The target is a HEPN domain-containing protein from Tannerella.

Target sequence: MKTKAIGNLEAAETLINKQEEKYYTASIHHAYYAVFQYMKYVLAHTDMQPLSYEEQTEKSSGKGSHKYLINQIKQRINNLNEEAAQDFVQAVRELKEARVDADYRIRQFTQEESLACKRQAEELITKLIMYFEDL

Starting binder sequence: SLRRQLRSIKRRYRRAMRRKRLKRRLARARGDGDDARAAATAAELAAVGEGPTESEVIEEYLRLFRSQ

This is the structural model for those sequences.
Amino acid sequence: MKTKAIGNLEAAETLINKQEEKYYTASIHHAYYAVFQYMKYVLAHTDMQPLSYEEQTEKSSGKGSHKYLINQIKQRINNLNEEAAQDFVQAVRELKEARVDADYRIRQFTQEESLACKRQAEELITKLIMYFEDL
Amino acid sequence: SLRRQLRSIKRRYRRAMRRKRLKRRLARARGDGDDARAAATAAELAAVGEGPTESEVIEEYLRLFRSQ
Repeated sequence: MKTKAIGNLEAAETLINKQEEKYYTASIHHAYYAVFQYMKYVLAHTDMQPLSYEEQTEKSSGKGSHKYLINQIKQRINNLNEEAAQDFVQAVRELKEARVDADYRIRQFTQEESLACKRQAEELITKLIMYFEDL
Repeated sequence: SLRRQLRSIKRRYRRAMRRKRLKRRLARARGDGDDARAAATAAELAAVGEGPTESEVIEEYLRLFRSQ
């Protein structure tokens, strides 16, 4: 899962570097899924109440699978720092909404907007690395 | 080694989080007029010591990551 997450982050960068509007919108999809997959990775491998990939699939089947995993990450970060947990979840939700816009709405994203989403994804993954010190 | 560098960066990040939390608690204690809580919080903050902010540590890690 970690390799898939990093691959999505690299795909987002590659798409942005093409400097065309059709690729900027696509990059936001990859930026969000990089964060989502990294959250799955840390949940499966952390000592802080691990949630195996099998359990994740089982407990997140159907509607709200992203919401379920975001809440599971929130609980673990909240054990360290409540403000950090709230800030992290808010940023993930904002990036998720940008991905929903990019995937399903009639909207073009600028290079500046796509770079901001990629940089947010990098920051969120870095925070996951910092919070989950056992990995 | 990269593992040693990462452990050092992670330690500094946790300290930055603690400084930010203590600074917020100190501001609240002063706003409430709670001199005892303000003094205790200021002492905790001094004990953590100076160091980089969370943002500065994130930028340090990103420079390392992007150099790979």

Every structure described here, and every gain, loss or lack of change in binding, is computed rather than measured.

Step 1 is R66→W, in helix 3 of the binder. R66 forms a salt bridge with target E122 but also lies near the target's positively charged K118 and R119. The substitution is predicted to be harmless, with no clear gain, so the starting design remains the incumbent, the best design so far and the basis for the next step. W66 packs against target I6, L9, E122 and I125 and hydrogen-bonds to T126, while binder L62 reaches target R119. These additions may simply offset the lost salt bridge.

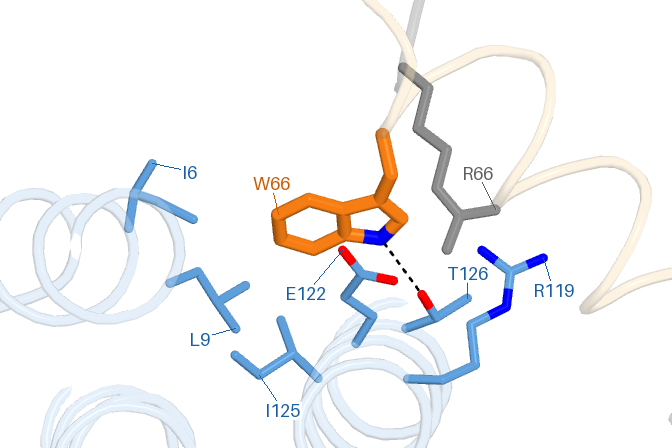
R66→W beside target I6, L9, R119, E122, I125 and T126, with the old side chain gray, the new one orange and target residues blue. The close-ups each come from a single predicted structure, whose polar contacts are dashed; a bond that most other predictions lack is treated as absent in the text.

Step 2 combines I9→E and Y13→R in helix 1. Both original residues rest on target M130, and Y13 also touches target Y131. The variant is less likely to bind, by the model, and cannot be placed reliably on the target. Charged side chains probably suit this largely nonpolar patch poorly, though the blame cannot be divided between them.

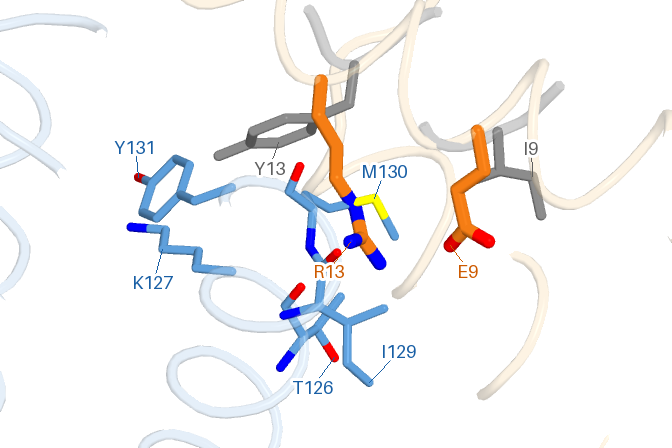
I9→E and Y13→R laid onto the incumbent's pose, near target M130 and Y131.

Step 3, Y61→L, replaces a helix 3 ring that lies against target T126, I129 and M130. This design is predicted to bind more weakly, and its position on the target is uncertain. Leucine is hydrophobic but has neither the reach nor the hydroxyl of tyrosine, and either loss could matter.

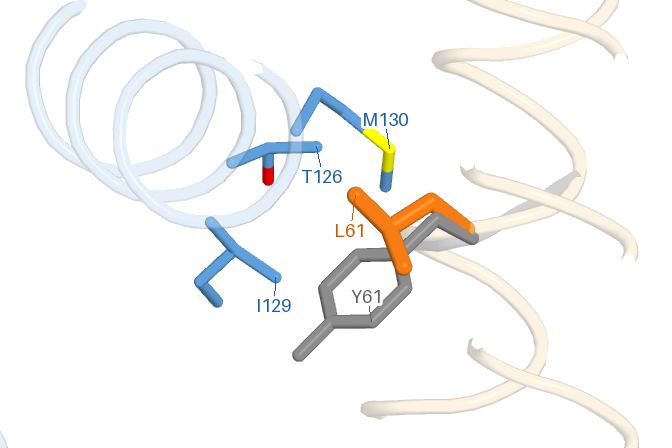
Y61→L laid onto the incumbent's pose, with target T126, I129 and M130.

In step 4, I58→N alters a helix 3 residue that contacts target T126 and K127. The substitution is predicted to be harmful, and no dependable binding arrangement emerges. Threonine and lysine both offer nonpolar carbon surfaces, which isoleucine probably covers better than a polar amide can.

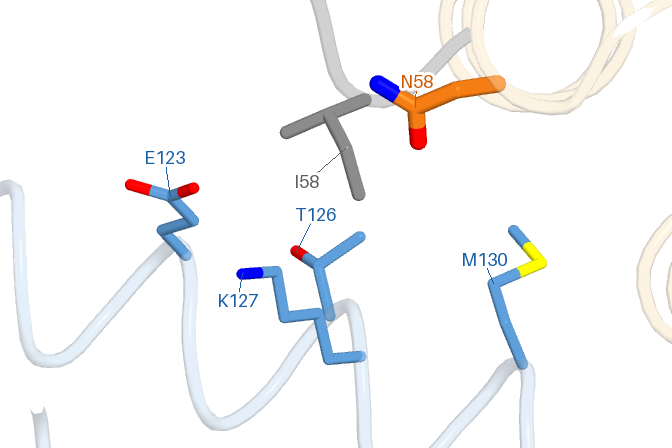
I58→N with target E123, T126, K127 and M130.

Step 5 makes Y13→N, exchanging the ring that touches target M130 and Y131. The variant is predicted to bind more weakly. Its placement is too uncertain to assign contacts, but a small polar side chain plausibly leaves these two bulky residues without a packing partner.

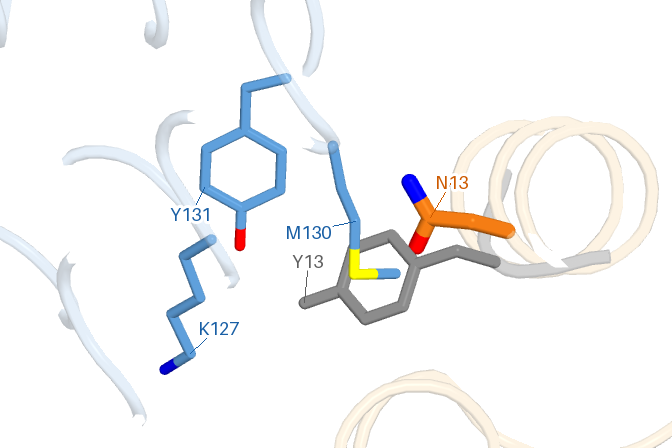
Y13→N with target K127, M130 and Y131.

Step 6 is K10→S in helix 1. K10 hydrogen-bonds to the target backbone at I129, E133 and L135 and packs along I129, M130 and E133. By the model, binding becomes less likely, with no well-defined complex. Serine is probably too short to reach the backbone oxygens at the end of the target chain.

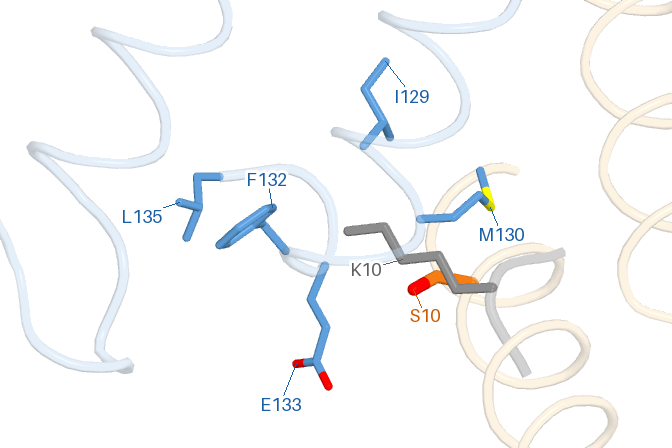
K10→S with target I129, M130, F132, E133 and L135.

Step 7, K23→R, changes a helix 1 residue with no persistent target contact. Predicted binding is about the same, and the incumbent stays. Arginine finds no lasting partner either, as seems reasonable for a swap that preserves charge away from the contact surface.

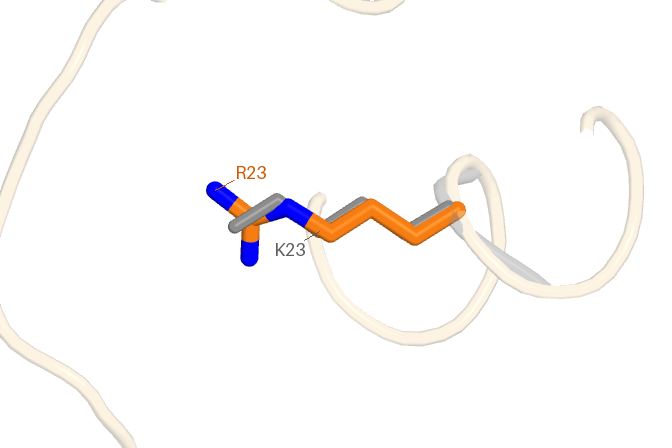
K23→R with the old binder laid onto the new pose and no target residue close enough to draw.

Step 8 pairs K10→N with R14→N. K10 holds the end of the target chain, while R14, a turn along helix 1, forms a salt bridge with target E133. Together the substitutions are predicted to be harmful, and the model cannot settle on a pose. Losing the long lysine may be explanation enough, given step 6, so the effect of R14→N is unresolved.

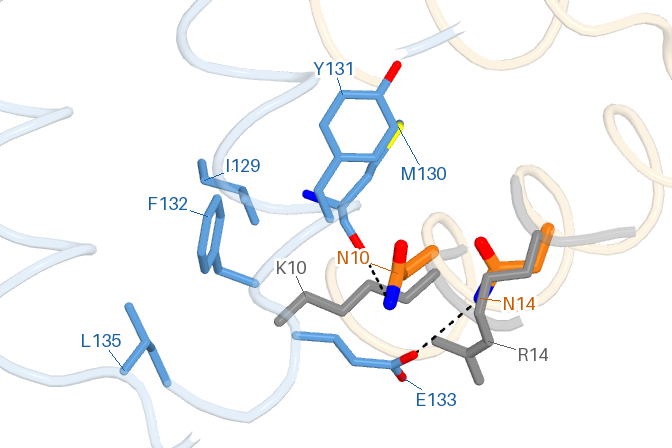
K10→N and R14→N near target I129, M130, E133 and L135.

Step 9 tries Y13→I at the binder's contact with target M130 and Y131. The design is less likely to bind, by the model, and lacks a trustworthy pose. Hydrophobicity alone seems insufficient here: a short, branched side chain may be unable to stand in for a broad, flat ring.

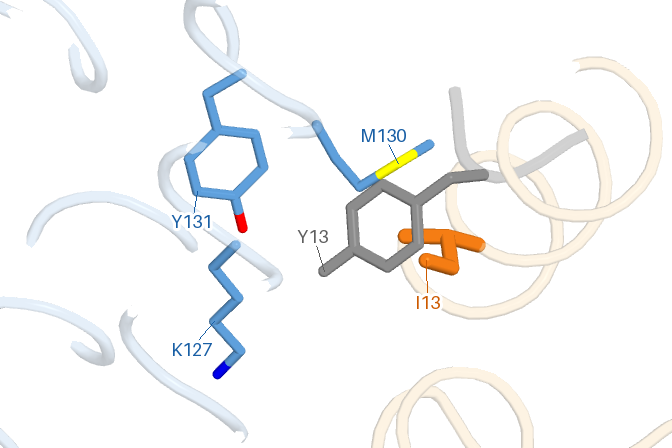
Y13→I with target K127, M130 and Y131.

Step 10 combines I9→L, at a contact with target M130, and K20→M, at a helix 1 position with no regular partner. The pair is predicted to be harmless but brings no advantage, and it is not kept. L9 only grazes target M130, and M20 makes no lasting contact. Position 9 appears to tolerate another aliphatic shape.

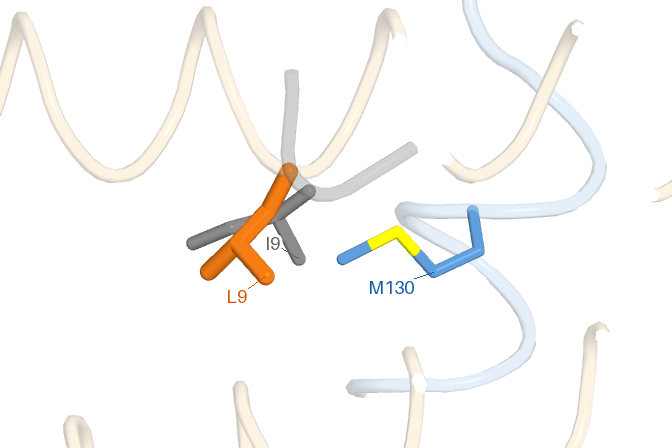
I9→L beside target M130.

Step 11, Y13→F, removes the hydroxyl from the ring lying on target M130 and Y131. The variant is predicted to bind far more tightly and becomes the incumbent. F13 keeps both contacts. Elsewhere, binder E54 gains hydrogen bonds to target N81 and Y131, and binder L62 meets target T126, while binder K10 and I58 stop packing against target I129 and T126, respectively. Taken with the arginine, asparagine and isoleucine variants, this suggests that position 13 needs an aromatic ring, and that a hydroxyl there is costly to bury or obstructs the fit.

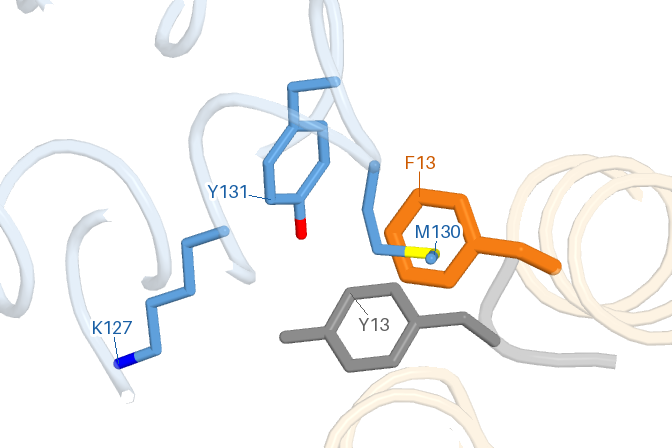
Y13→F with target K127, M130 and Y131.

Step 12 applies the same chemistry in helix 3 with Y61→F, where the tyrosine touches target T126, I129 and M130. Compared with the new incumbent, the design is predicted to bind far more weakly. F61 retains those partners and binder I58 regains target T126, but binder E54 loses its hydrogen bond to target Y131. The contacts hardly explain so large an effect. Both replacements tried at position 61 lack the hydroxyl, which hints that it matters.

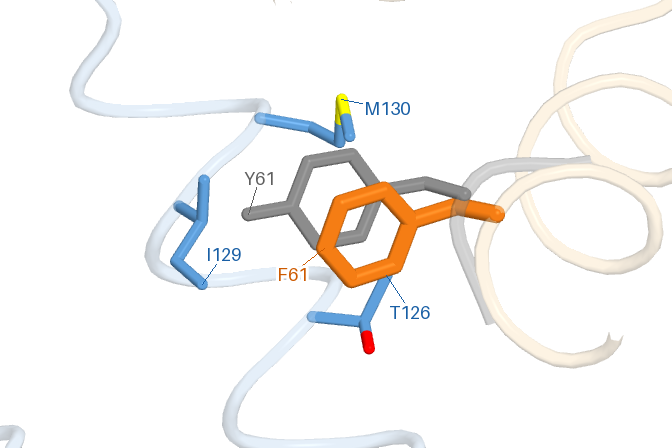
Y61→F with target T126, I129 and M130.

Step 13, E54→Q, neutralizes the helix 3 glutamate that hydrogen-bonds to target N81 and Y131. The substitution is predicted to be very harmful. Q54 keeps the bond to N81 but loses the one to Y131. Since the side chains are similar in length, the charged carboxylate, a stronger hydrogen-bond acceptor, probably makes the difference.

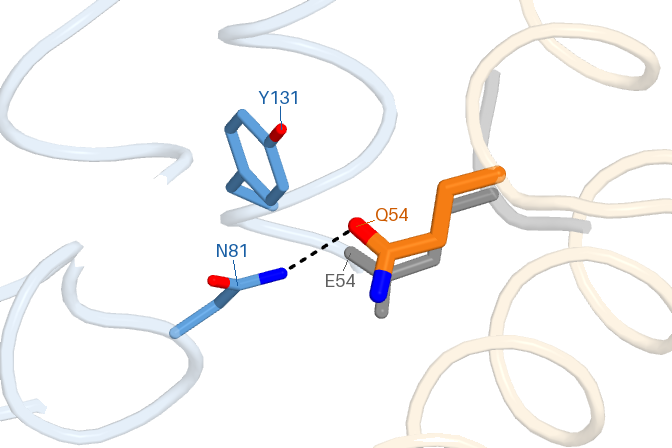
E54→Q with target N81 and Y131.

Step 14 is F65→M, at a helix 3 ring that sits against target L9 and E122 in the incumbent. By the model, this variant is much less likely to bind. M65 holds no consistent contact, and the binder shifts. Its E54 loses the bonds to target N81 and Y131, and its L62 leaves target E123. Binder K20 now pairs with target D87, and binder I58 touches target E123 and T126. The rigid ring may brace the incumbent's pose in a way flexible methionine cannot.

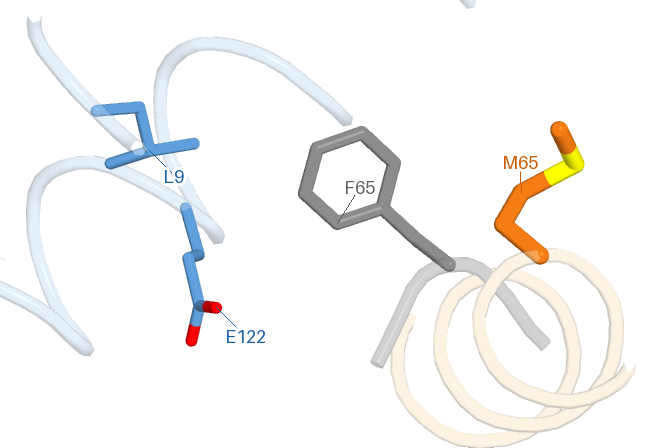
F65→M with target L9 and E122.

In step 15, E54→D shortens the side chain bonded to target N81 and Y131 while preserving its charge. The design is predicted to bind much more weakly. D54 has no stable partner. Binder M17 moves from target Y131 to N81, and binder K10 adds contacts with target I129 and L135. Alongside step 13, this suggests that position 54 needs both charge and reach in this pose.

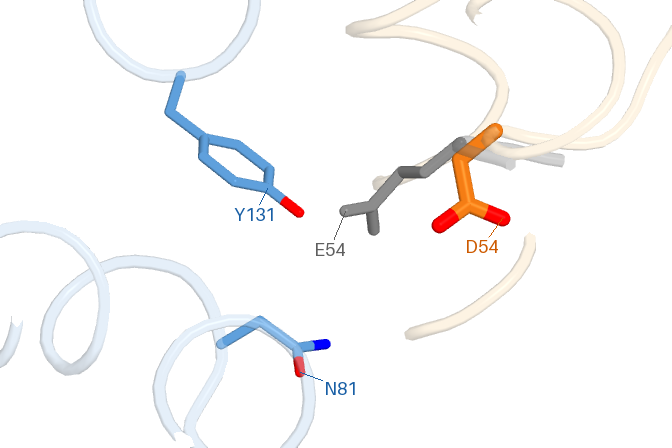
E54→D with target N81 and Y131.

Step 16 combines R14→L and M17→V in helix 1. In the incumbent, R14 has no sustained contact and M17 lies against target Y131. The pair is predicted to be helpful, and both are carried forward. L14 now packs against target Y131, while V17 just brushes target N81, A84 and Y131. The binder repositions, bringing its L6, F13 and K20 into contact with target L135, K127 and D87, respectively. Its E54 gives up the bonds to target N81 and Y131, and its L62 leaves target E123. Leucine may offer Y131 a better nonpolar partner, but neither substitution can be credited alone.

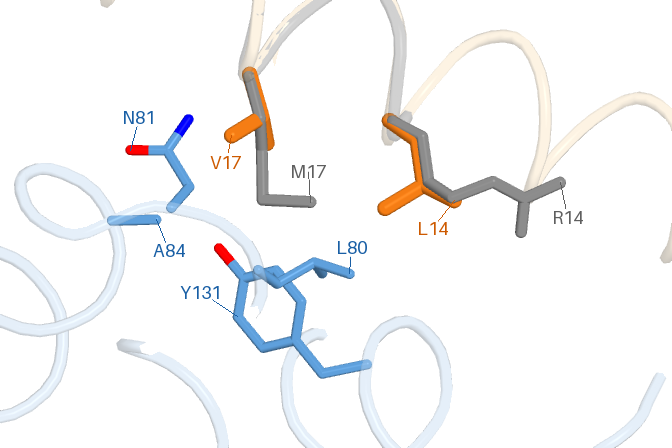
R14→L and M17→V near target L80, N81, A84 and Y131, with the old binder laid onto the new pose.

Step 17, R24→H, replaces a helix 1 arginine that now forms a salt bridge with target D87. The variant is predicted to bind more weakly and is set aside. H24 packs against and hydrogen-bonds to target E83, but binder R21 and R25 lose their salt bridges to that residue. A shorter, mostly neutral histidine apparently cannot make up for the lost charge pairing.

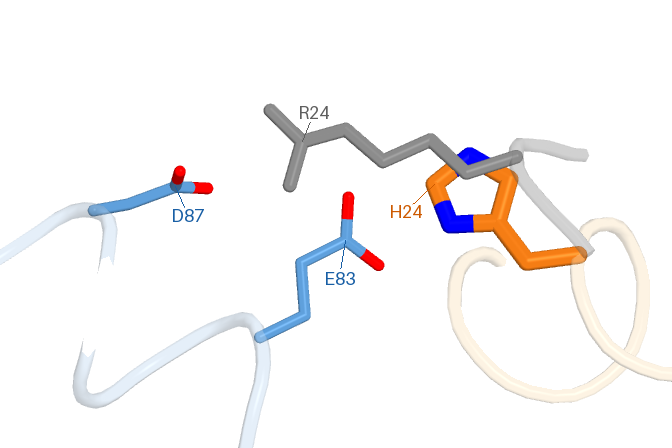
R24→H with target E83 and D87.

Step 18, R21→S, replaces a helix 1 arginine that forms a salt bridge with target E83. The design is predicted to bind more tightly and becomes the incumbent. S21 hydrogen-bonds to target N81 and E83 and rests against E83, while binder V17 settles onto N81. A small polar residue may allow a closer fit, with binder R25 and R28 supplying salt bridges to E83.

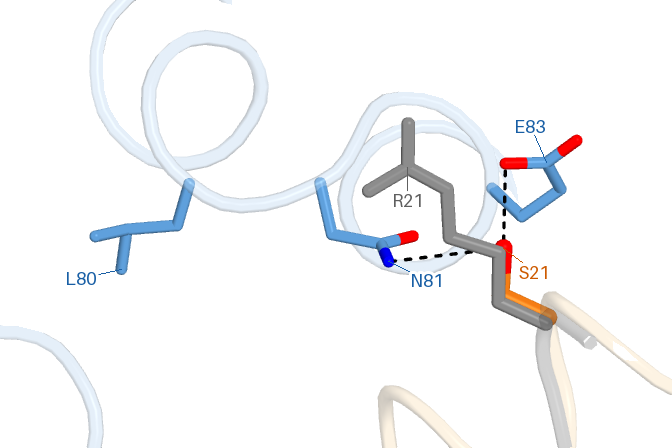
R21→S with target L80, N81 and E83.

The best design overall carries Y13→F, R14→L, M17→V and R21→S. It is predicted to bind far more tightly than the start, and its interface is modelled with confidence.

Final binder sequence: SLRRQLRSIKRRFLRAVRRKSLKRRLARARGDGDDARAAATAAELAAVGEGPTESEVIEEYLRLFRSQ

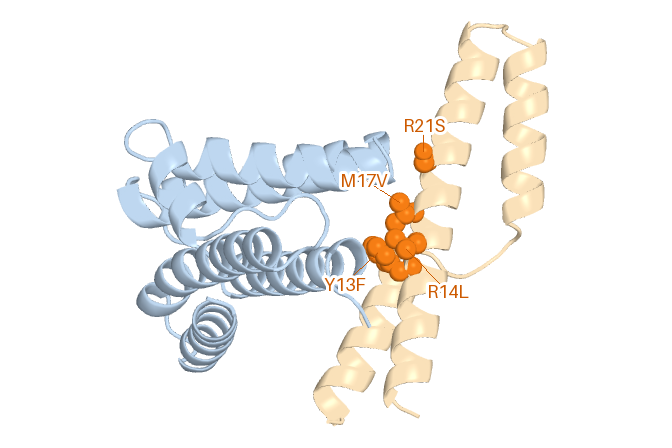
The whole final complex, with the target pale blue, the binder pale orange and the side chains that differ from the start as orange spheres.

The predictions favor a binder that covers target M130 and Y131 with nonpolar side chains from helix 1: phenylalanine at 13, an aliphatic residue at 9, and leucine at 14 together with valine at 17. Lysine at binder position 10 supplies the reach to bond with the backbone near the target's C terminus. Opposite target E83 and D87, the favored design has positive side chains at binder positions 20, 24, 25 and 28, with a small hydrogen-bonding serine at 21.

On helix 3, the predictions favor hydrophobic I58 and tyrosine at 61 against the target helix bearing T126. They also favor keeping binder E54 and F65, although both were tested in an earlier pose: in the final one, E54 pairs with target K127 and F65 has no steady contact. The binder changes to avoid, by the model, are a nonaromatic residue at 13, a short side chain at 10, a polar one at 58, leucine or phenylalanine at 61, a shortened or neutralized E54, methionine at 65 and histidine at 24.